# Designing an antibody against a ribosome hibernation factor

The target is an HPF/YfiA family ribosome hibernation-promoting factor from an unclassified Paraclostridium, possibly a single domain of it: MNIRVIGKNINPTESINAKIESKMEKLQQYLNVDTDVKVTISAEKEKQTVEVTVLPIKGPIIRAEEGQKDLYSAIDGVYDKLYKQLRKYKTRSKNRKIVIKV

The starting antibody Fv is: VH: QVQLVQSGGEVKKPGASVKVSCKASGYTSTFSAVSWVRQAPGQGLEWMGWILPSNGYTNYEQKFQGRVTMTTDTSTGTAYMELRSLTSDDTAVYYCARGIRFDGSSYNSQPFHVWGQGTTVTVSS VL: DIQLTQSPDSLAVSLGERATINCKSSQSLLSELLEINKLAWYQQKPGQPPKLLIYWASTRASGVPDRFSGSGSGTDFTLTISSLQAEDVAVYYCQQLYSSPYTFGGGTKVDIK

The two are predicted to dock like this:
Amino acid sequence: MNIRVIGKNINPTESINAKIESKMEKLQQYLNVDTDVKVTISAEKEKQTVEVTVLPIKGPIIRAEEGQKDLYSAIDGVYDKLYKQLRKYKTRSKNRKIVIKV
Amino acid sequence: QVQLVQSGGEVKKPGASVKVSCKASGYTSTFSAVSWVRQAPGQGLEWMGWILPSNGYTNYEQKFQGRVTMTTDTSTGTAYMELRSLTSDDTAVYYCARGIRFDGSSYNSQPFHVWGQGTTVTVSS
Amino acid sequence: DIQLTQSPDSLAVSLGERATINCKSSQSLLSELLEINKLAWYQQKPGQPPKLLIYWASTRASGVPDRFSGSGSGTDFTLTISSLQAEDVAVYYCQQLYSSPYTFGGGTKVDIK
């Protein structure tokens, strides 16, 4: 997968990028190796939001958004939402993905 | 500040195999694939494939499928490319290359920011 | 597979003059989601590995002189050297990073006229 992290009113740090990459790696088993993933992080007052858009080679665009007080918690929440959607999508699709085991 | 250091040049006979090593120093992203590119004398660049160090997944150019094996040793930061059933057409300089993470981008298909010095493989009878 | 066609195959340019190299792709390299064209440009001097100049069609890599610029979108891309220097004598390659296999163009040799 190919990930781009974009900050709105917040500059993505190396530690934020590493957290996002670590979480998205766990989803790679459901995605084609050339799949593009856009991650937008933003800060507004007391809320930090993570929005993720996944454009699979076949099938619908998959989107999730999570707002939390803490950016790392927002990343965890958006991952959980994406995981649930991607799992349902793979169950209905014959597209092959590389299975990732840790 | 990432550097890629490759193993030394080799002379091989047709039908033999070669295994080239590529050792990384410095920090690299887990999504940064190690790509292998070769260049025959007086010829252009030919992409051979990549390997993801984080999970060992590979993607080979069809021409090399069945003859190439790419592996990694994450404990030493070393990537390997083995090419089997060599012919004189495999005489080339073999490069490893990889992207580095910057500006929040991480791609399996990263631009090749860092290149090894190259390993000359000569296949002659 | 995506084919890249570079033109010209070779180019001779006077010192201080503009050099223009073209790369044409058999299909679009634009990622609409990421808003980038997945094309890179490399410089290679004899006996050396390639050096990254431009990525995402127009972004200059760190340490690359301002005289190097990339432009274009979709299928048509250009590398421009605004004022050719002696050290710019090299072979230049484009590469697509849109989909595997990540093919290279055939190269363009740049010499001083």

Antibody residues are marked HC (heavy chain) or LC (light chain) and numbered sequentially along each chain; unmarked residues are the target's. Every structure and change in binding here comes from computation, not experiment.

Initially, the heavy chain meets the target's first strand (N2 to V5) and a helix bearing E21 and E25. The light chain covers D34 in a loop and a strand patch formed by D36, V37, K38, T53 and L55. Each mutant is built on the incumbent, the best design so far, and compared with it.

## Around D34, D36 and the strand patch

Problem: LC K38 forms a salt bridge with D36, and LC S99 grazes D34. What do LC K38E and LC S99P do?

Solution: The mutant ranks far worse, and no reliable pose emerges. Glutamate would probably repel D36, though proline may also distort its loop.

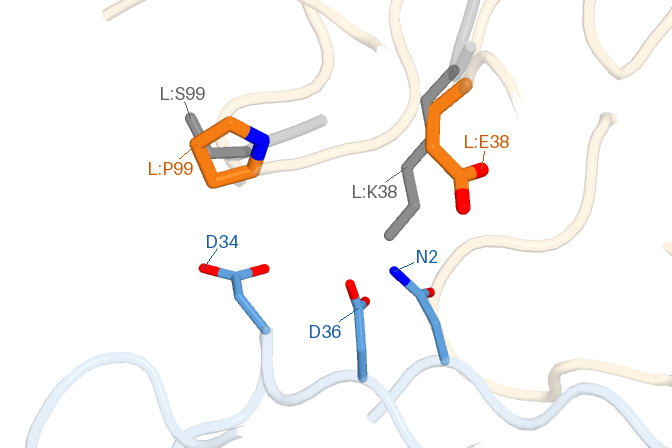
LC K38E and LC S99P near N2, D34 and D36, with old side chains gray, new ones orange and target residues blue. The close-ups each come from a single predicted structure, whose polar contacts are dashed; a bond that most other predictions lack is treated as absent in the text.

Problem: HC F31 rests on I3, E21 and E25, while LC L33 covers the strand patch. How do HC F31L and LC L33K fare?

Solution: Predicted binding is far weaker, again without a trustworthy pose. Shrinking one nonpolar contact and charging another plausibly undermines both chains.

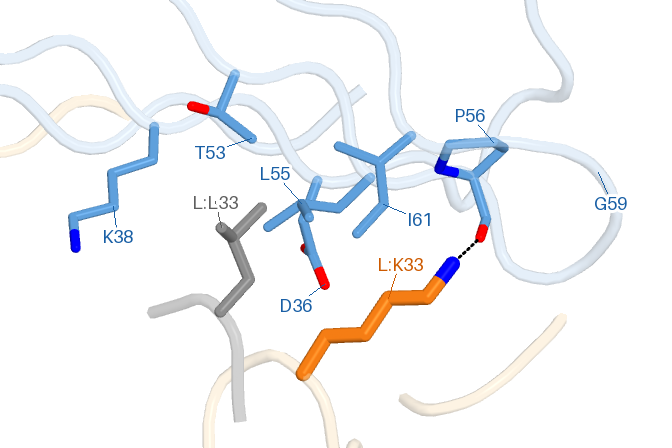
LC L33K beside D36, K38, T53 and L55.

Problem: HC A33 and HC P111 have no stable contacts; LC S99 and LC S100 only brush D34. What follows from HC A33Y, HC P111R, LC S99R and LC S100H?

Solution: This mutant ranks better and becomes the incumbent. In a shifted pose, LC R99 packs against D34, and LC H100 lies on V33 and hydrogen-bonds to D34. HC R111 bonds to N2, and HC Y33 grazes M1 and Q28. Longer side chains apparently bridge gaps, outweighing lost bonds such as HC S54 to E25, but none can be credited alone.

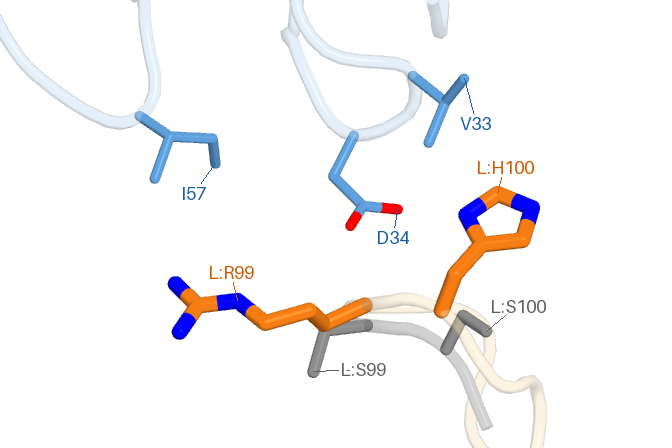
LC S100H and LC S99R with V33, D34 and I57.

Problem: HC Y33 skims M1 and Q28, and LC S31 hydrogen-bonds to D36. What about HC Y33W with LC S31I?

Solution: It is a far poorer predicted binder, with no dependable pose. Isoleucine cannot keep the side-chain bond to D36, and tryptophan may be too bulky.

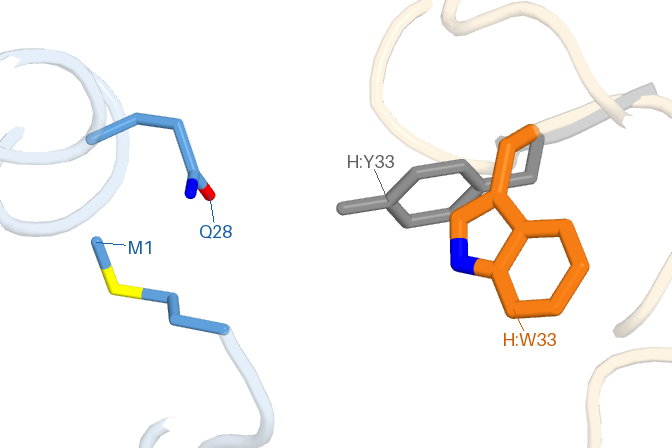
HC Y33W near M1 and Q28, laid onto the earlier design's pose.

Problem: HC S106 touches V5, LC K38 pairs with D36, and LC R99 and LC H100 hold D34. How do HC S106G, LC K38A, LC R99T and LC H100T compare?

Solution: The mutant ranks worse. Both threonines bond to D34, and HC G106 bonds to the V5 backbone, but LC A38 reaches nothing. Lost packing on V33 and D34 may outweigh the new bonds.

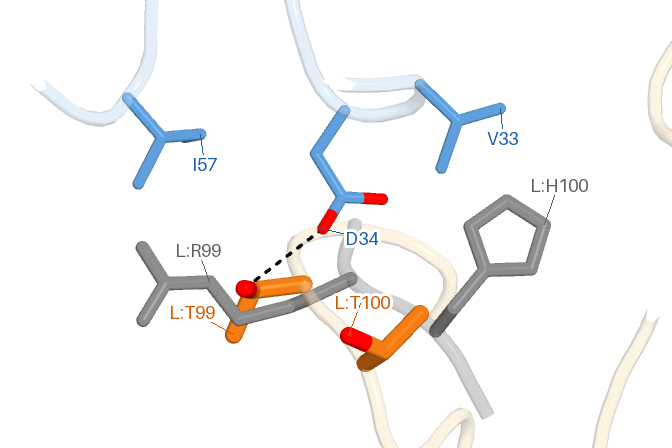
LC H100T and LC R99T with V33, D34 and I57.

Problem: HC G104 makes no lasting contact, and LC L33 sits on D36, K38, T53 and L55. What happens with HC G104Y and LC L33R?

Solution: They are predicted to destabilize the complex greatly. The tyrosine finds no partner, while the arginine reaches toward P56 and I61, keeping only L55 of the patch. The pose moves and bonds to D36 and R4 vanish, suggesting that leucine helps seat this loop.

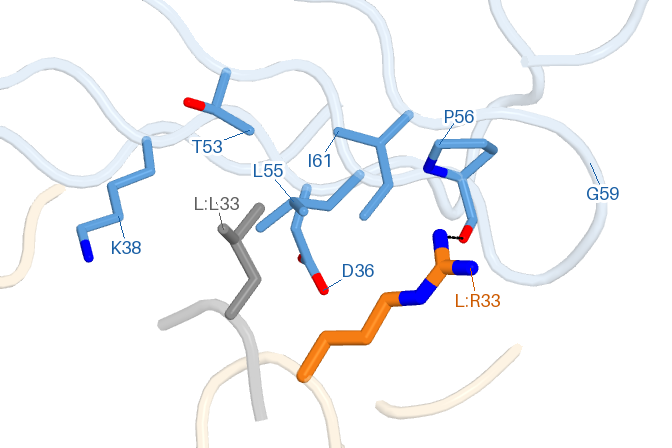
LC L33R among D36, K38, T53, L55, P56 and I61.

Problem: HC F102 barely reaches N17, and LC L33 still covers the patch. Where do HC F102Y and LC L33Q rank?

Solution: Together they rank worse. The tyrosine gains E14, but the glutamine retains only L55. A polar amide probably covers this surface less well than leucine.

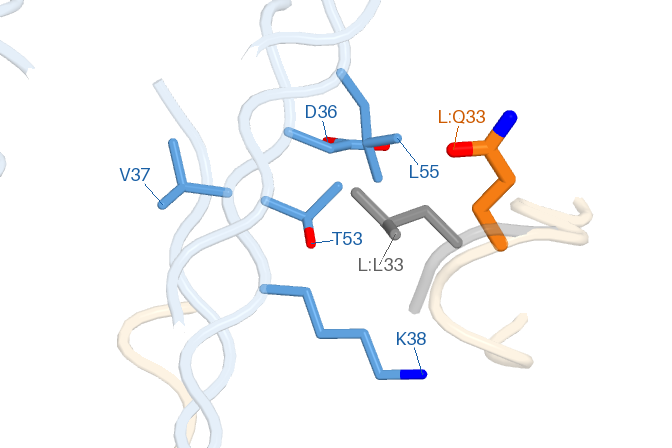
LC L33Q with D36, V37, K38, T53 and L55.

## The third heavy-chain loop and its surroundings

Problem: HC Y27 brushes E14, and HC G104 has no regular partner. What is the effect of HC Y27W and HC G104S?

Solution: Predicted binding is about unchanged, so the incumbent stays. Neither new residue holds a contact, which suggests both positions are peripheral in this pose.

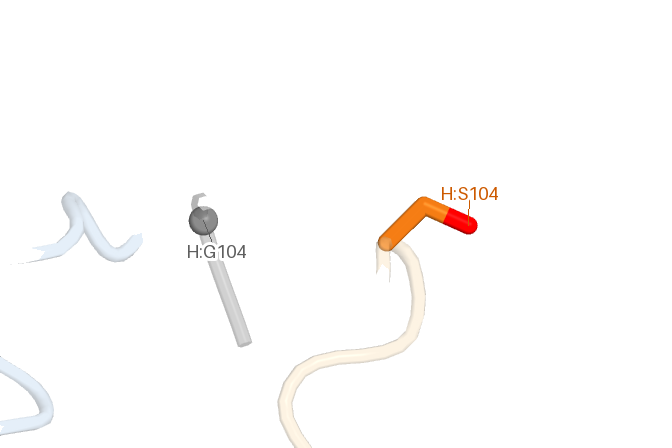
HC G104S, with the old binder laid onto the new pose and no target residue near enough to draw.

Problem: HC D103 lacks a persistent contact, and LC K38 has its salt bridge to D36. What do HC D103P and LC K38L bring?

Solution: The mutant is predicted to bind more tightly and takes over as incumbent. Proline packs on E14 and leucine on N2, while HC Y33 and HC L52 settle against E25. The salt bridge is thus dispensable here. Proline may stiffen the loop while removing a negative charge near E14, though the two mutations' shares are unknown.

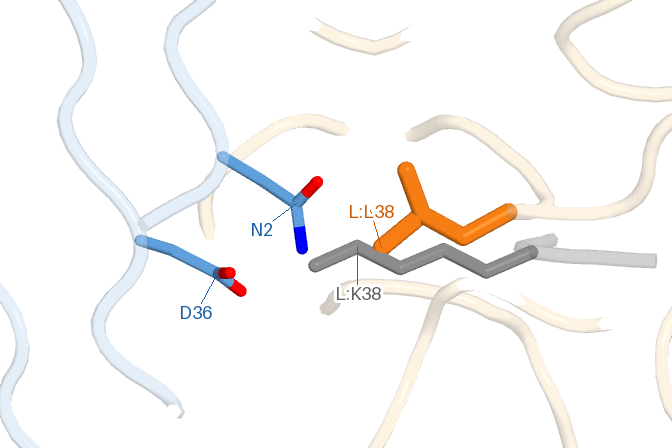
LC K38L with N2 and D36.

Problem: HC I100 makes no steady contact, while HC N108 lies against I3 and E21. What results from HC I100R and HC N108K?

Solution: This is a better predicted binder, and both mutations are kept. Their own contacts do not explain it: the arginine has no stable partner, and the lysine sits near the like-charged R4. The benefit may be indirect, since HC S105 now pairs its backbone with G7 and HC S32 bonds to E25.

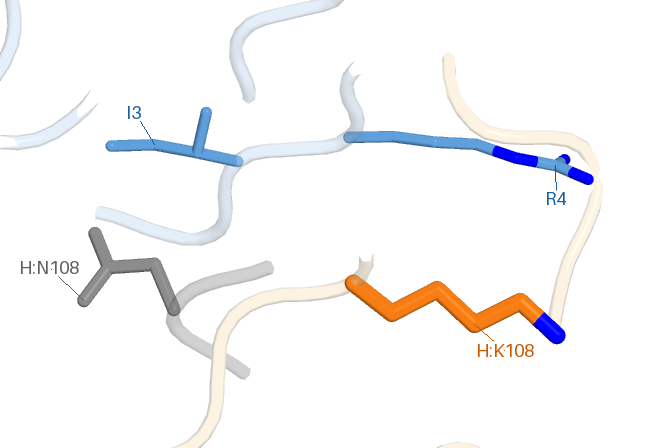
HC N108K near I3 and R4, with the old binder laid onto the new pose.

## The helix face and the first strand

Problem: HC Y33 now packs on E25 and bonds to Q28, and HC R101 forms salt bridges with E21 and E25. How do HC Y33F and HC R101M perform?

Solution: The pair ranks far worse. The pose shifts, leaving phenylalanine only grazing E25 and methionine E21. The acidic helix probably needs the positive charge, the hydroxyl, or both.

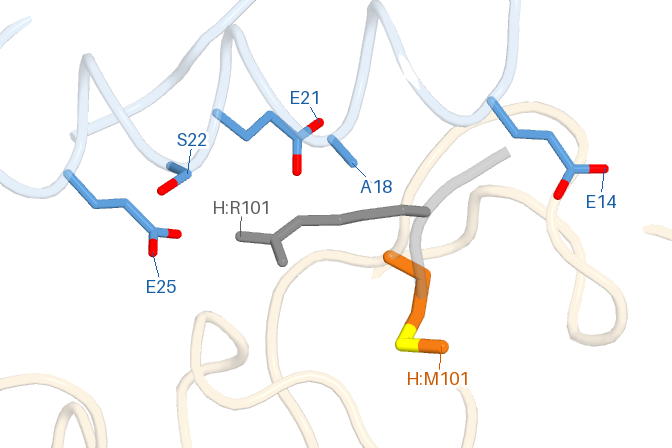
HC R101M facing A18, E21, S22 and E25.

Problem: HC G104 now makes backbone bonds to P12 and N17, and LC R99 lies on D34 and I57. What comes of HC G104Y and LC R99H?

Solution: The mutant is predicted to bind far more weakly. Tyrosine loses both bonds, histidine keeps only D34, and the pose changes. Glycine may permit a close backbone approach that a large side chain obstructs.

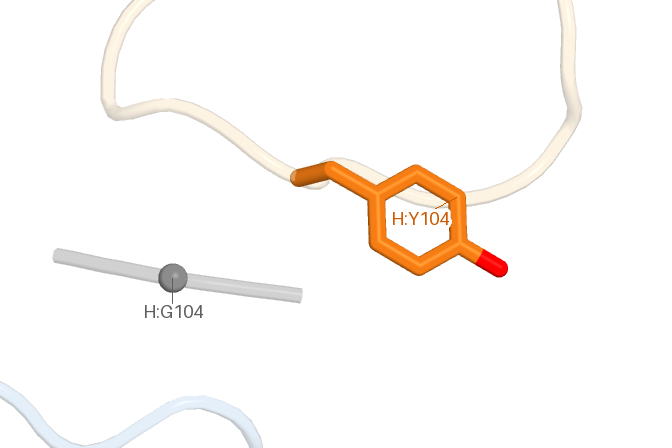
HC G104Y, with the old binder laid onto the new pose and no target residue within drawing range.

Problem: HC Y33 contacts E25 and Q28, and LC S31 bonds to D36. What if they are changed by HC Y33S and LC S31T?

Solution: The ranking is far worse. Serine loses touch with the helix, and threonine packs on D36 without the bond. HC W50, HC L52 and HC Y57 also lose helix contacts, so the ring may support its neighbors.

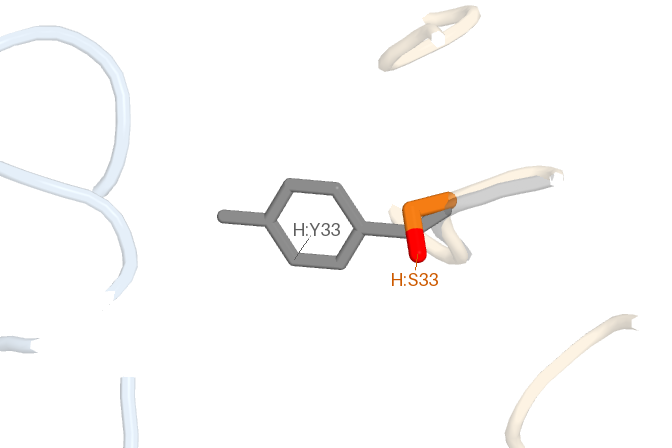
HC Y33S, with the old binder laid onto the new pose and no target residue close enough to show.

Problem: HC S32 bonds to E25, HC Y57 rests on Q29, HC S109 bonds to the I3 backbone, and LC L33 spans the patch. How do HC S32Y, HC Y57V, HC S109D and LC L33I fare?

Solution: They are predicted to destabilize the complex sharply. In an altered pose, the three new heavy-chain residues barely reach the target, and isoleucine misses V37 and K38. Losses at several sites probably add up.

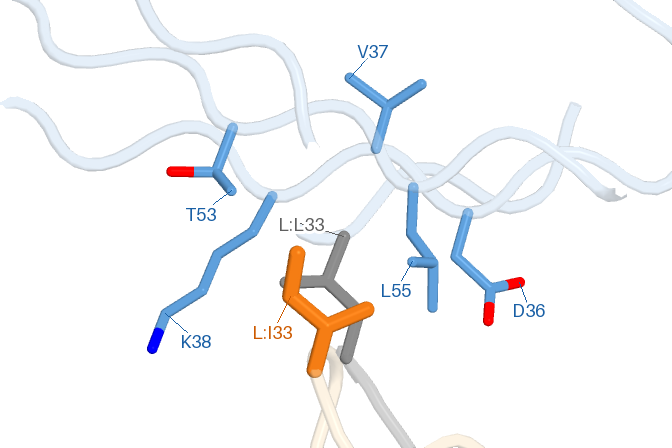
LC L33I with D36, V37, K38, T53 and L55.

Problem: HC F102 bonds to N17 through its backbone, and HC S109 holds I3. What do HC F102Y and HC S109G change?

Solution: Predicted binding weakens. Tyrosine preserves the N17 bond, but glycine loses the bonds to I3, and HC S105 releases G7 and N11. Serine likely helps align the loop along the strand.

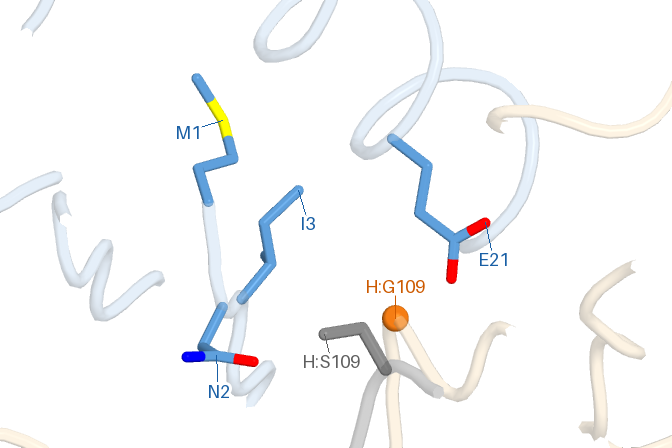
HC S109G near M1, N2, I3 and E21.

Problem: HC Y57 packs against Q29, and HC R111 bonds to the M1 backbone. How does a mutant with HC Y57W and HC R111H rank?

Solution: It ranks worse. Tryptophan adds Q28, but HC Y33 and HC W50 stop packing there, perhaps displaced. Histidine seems too short to reach M1.

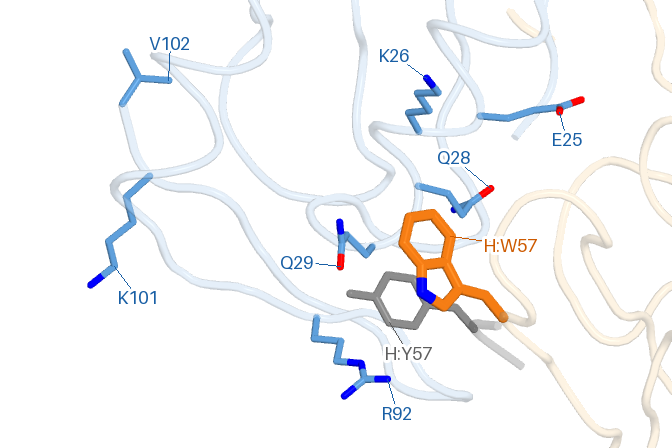
HC Y57W beside E25, K26, Q28 and Q29.

Problem: HC G104 bonds to P12 and N17, and LC L33 covers the strand patch. What do HC G104D and LC L33Q yield?

Solution: They give a poorer predicted binder. Aspartate makes no lasting contact, glutamine again keeps only L55, and HC R101 loses its salt bridge to E21. Either mutation could be responsible.

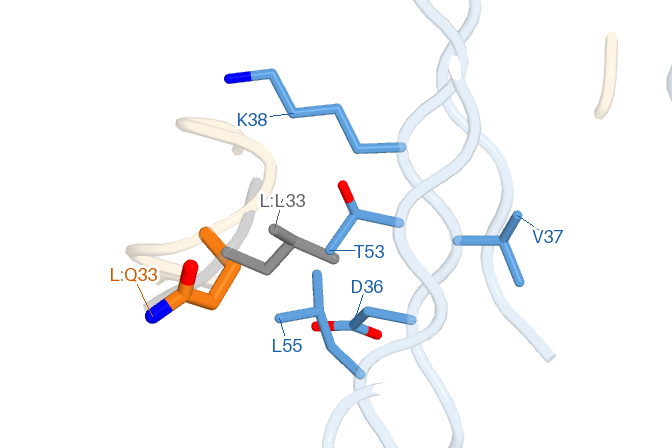
LC L33Q against D36, V37, K38, T53 and L55.

Problem: HC S32 bonds to E25, HC Y57 touches Q29, HC N59 touches V33, and HC F102 bonds to N17. What follows from HC S32N, HC Y57V, HC N59D and HC F102Y?

Solution: The mutant ranks worse. The last three positions keep their contacts, but asparagine loses the E25 bond, and LC H100 loses a bond to D34. Those losses may explain the decline.

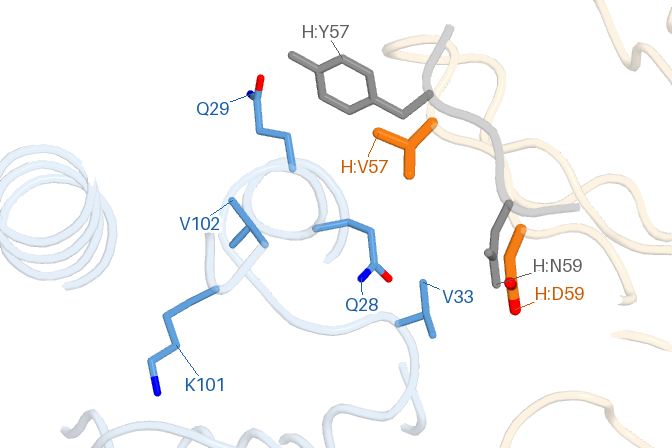
HC Y57V and HC N59D near Q28, Q29 and V33.

## The whole interface

The best design carries HC A33Y, HC I100R, HC D103P, HC N108K, HC P111R, LC K38L, LC S99R and LC S100H. It ranks far better than the start, with a confidently predicted interface: VH: QVQLVQSGGEVKKPGASVKVSCKASGYTSTFSYVSWVRQAPGQGLEWMGWILPSNGYTNYEQKFQGRVTMTTDTSTGTAYMELRSLTSDDTAVYYCARGRRFPGSSYKSQRFHVWGQGTTVTVSS VL: DIQLTQSPDSLAVSLGERATINCKSSQSLLSELLEINLLAWYQQKPGQPPKLLIYWASTRASGVPDRFSGSGSGTDFTLTISSLQAEDVAVYYCQQLYRHPYTFGGGTKVDIK

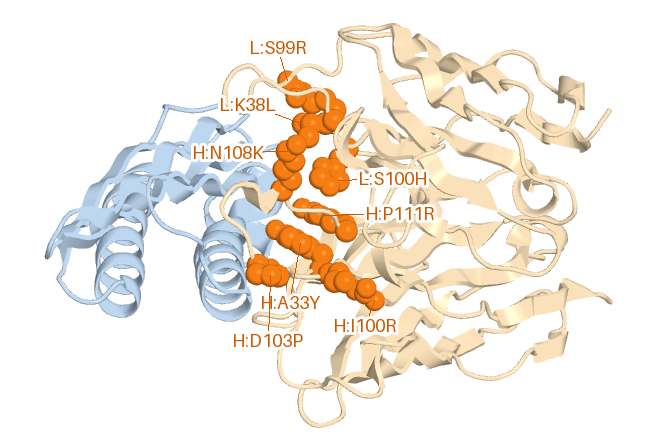
The final complex, with the target pale blue, the binder pale orange and side chains that differ from the start as orange spheres.

Since mutations always came in groups, preferences at single positions are inferences. On the helix, the predictions favor arginine at HC 101 for E21 and E25, serine at HC 32 for E25, and tyrosine at HC 33 for E25 and Q28. Along the first strand and following loop, they favor backbone pairing through HC G104, HC S105, HC Y107 and HC S109, with proline at HC 103 and arginine at HC 111 reaching M1.

In the light chain, they favor leucine at LC 33 on the strand patch, serine at LC 31 for D36, leucine at LC 38 against N2, and arginine and histidine at LC 99 and LC 100 around D34. They argue against polar or charged residues at LC 33, glutamate at LC 38, bulk or negative charge at HC 104, and replacing HC Y33, HC R101 or HC S109.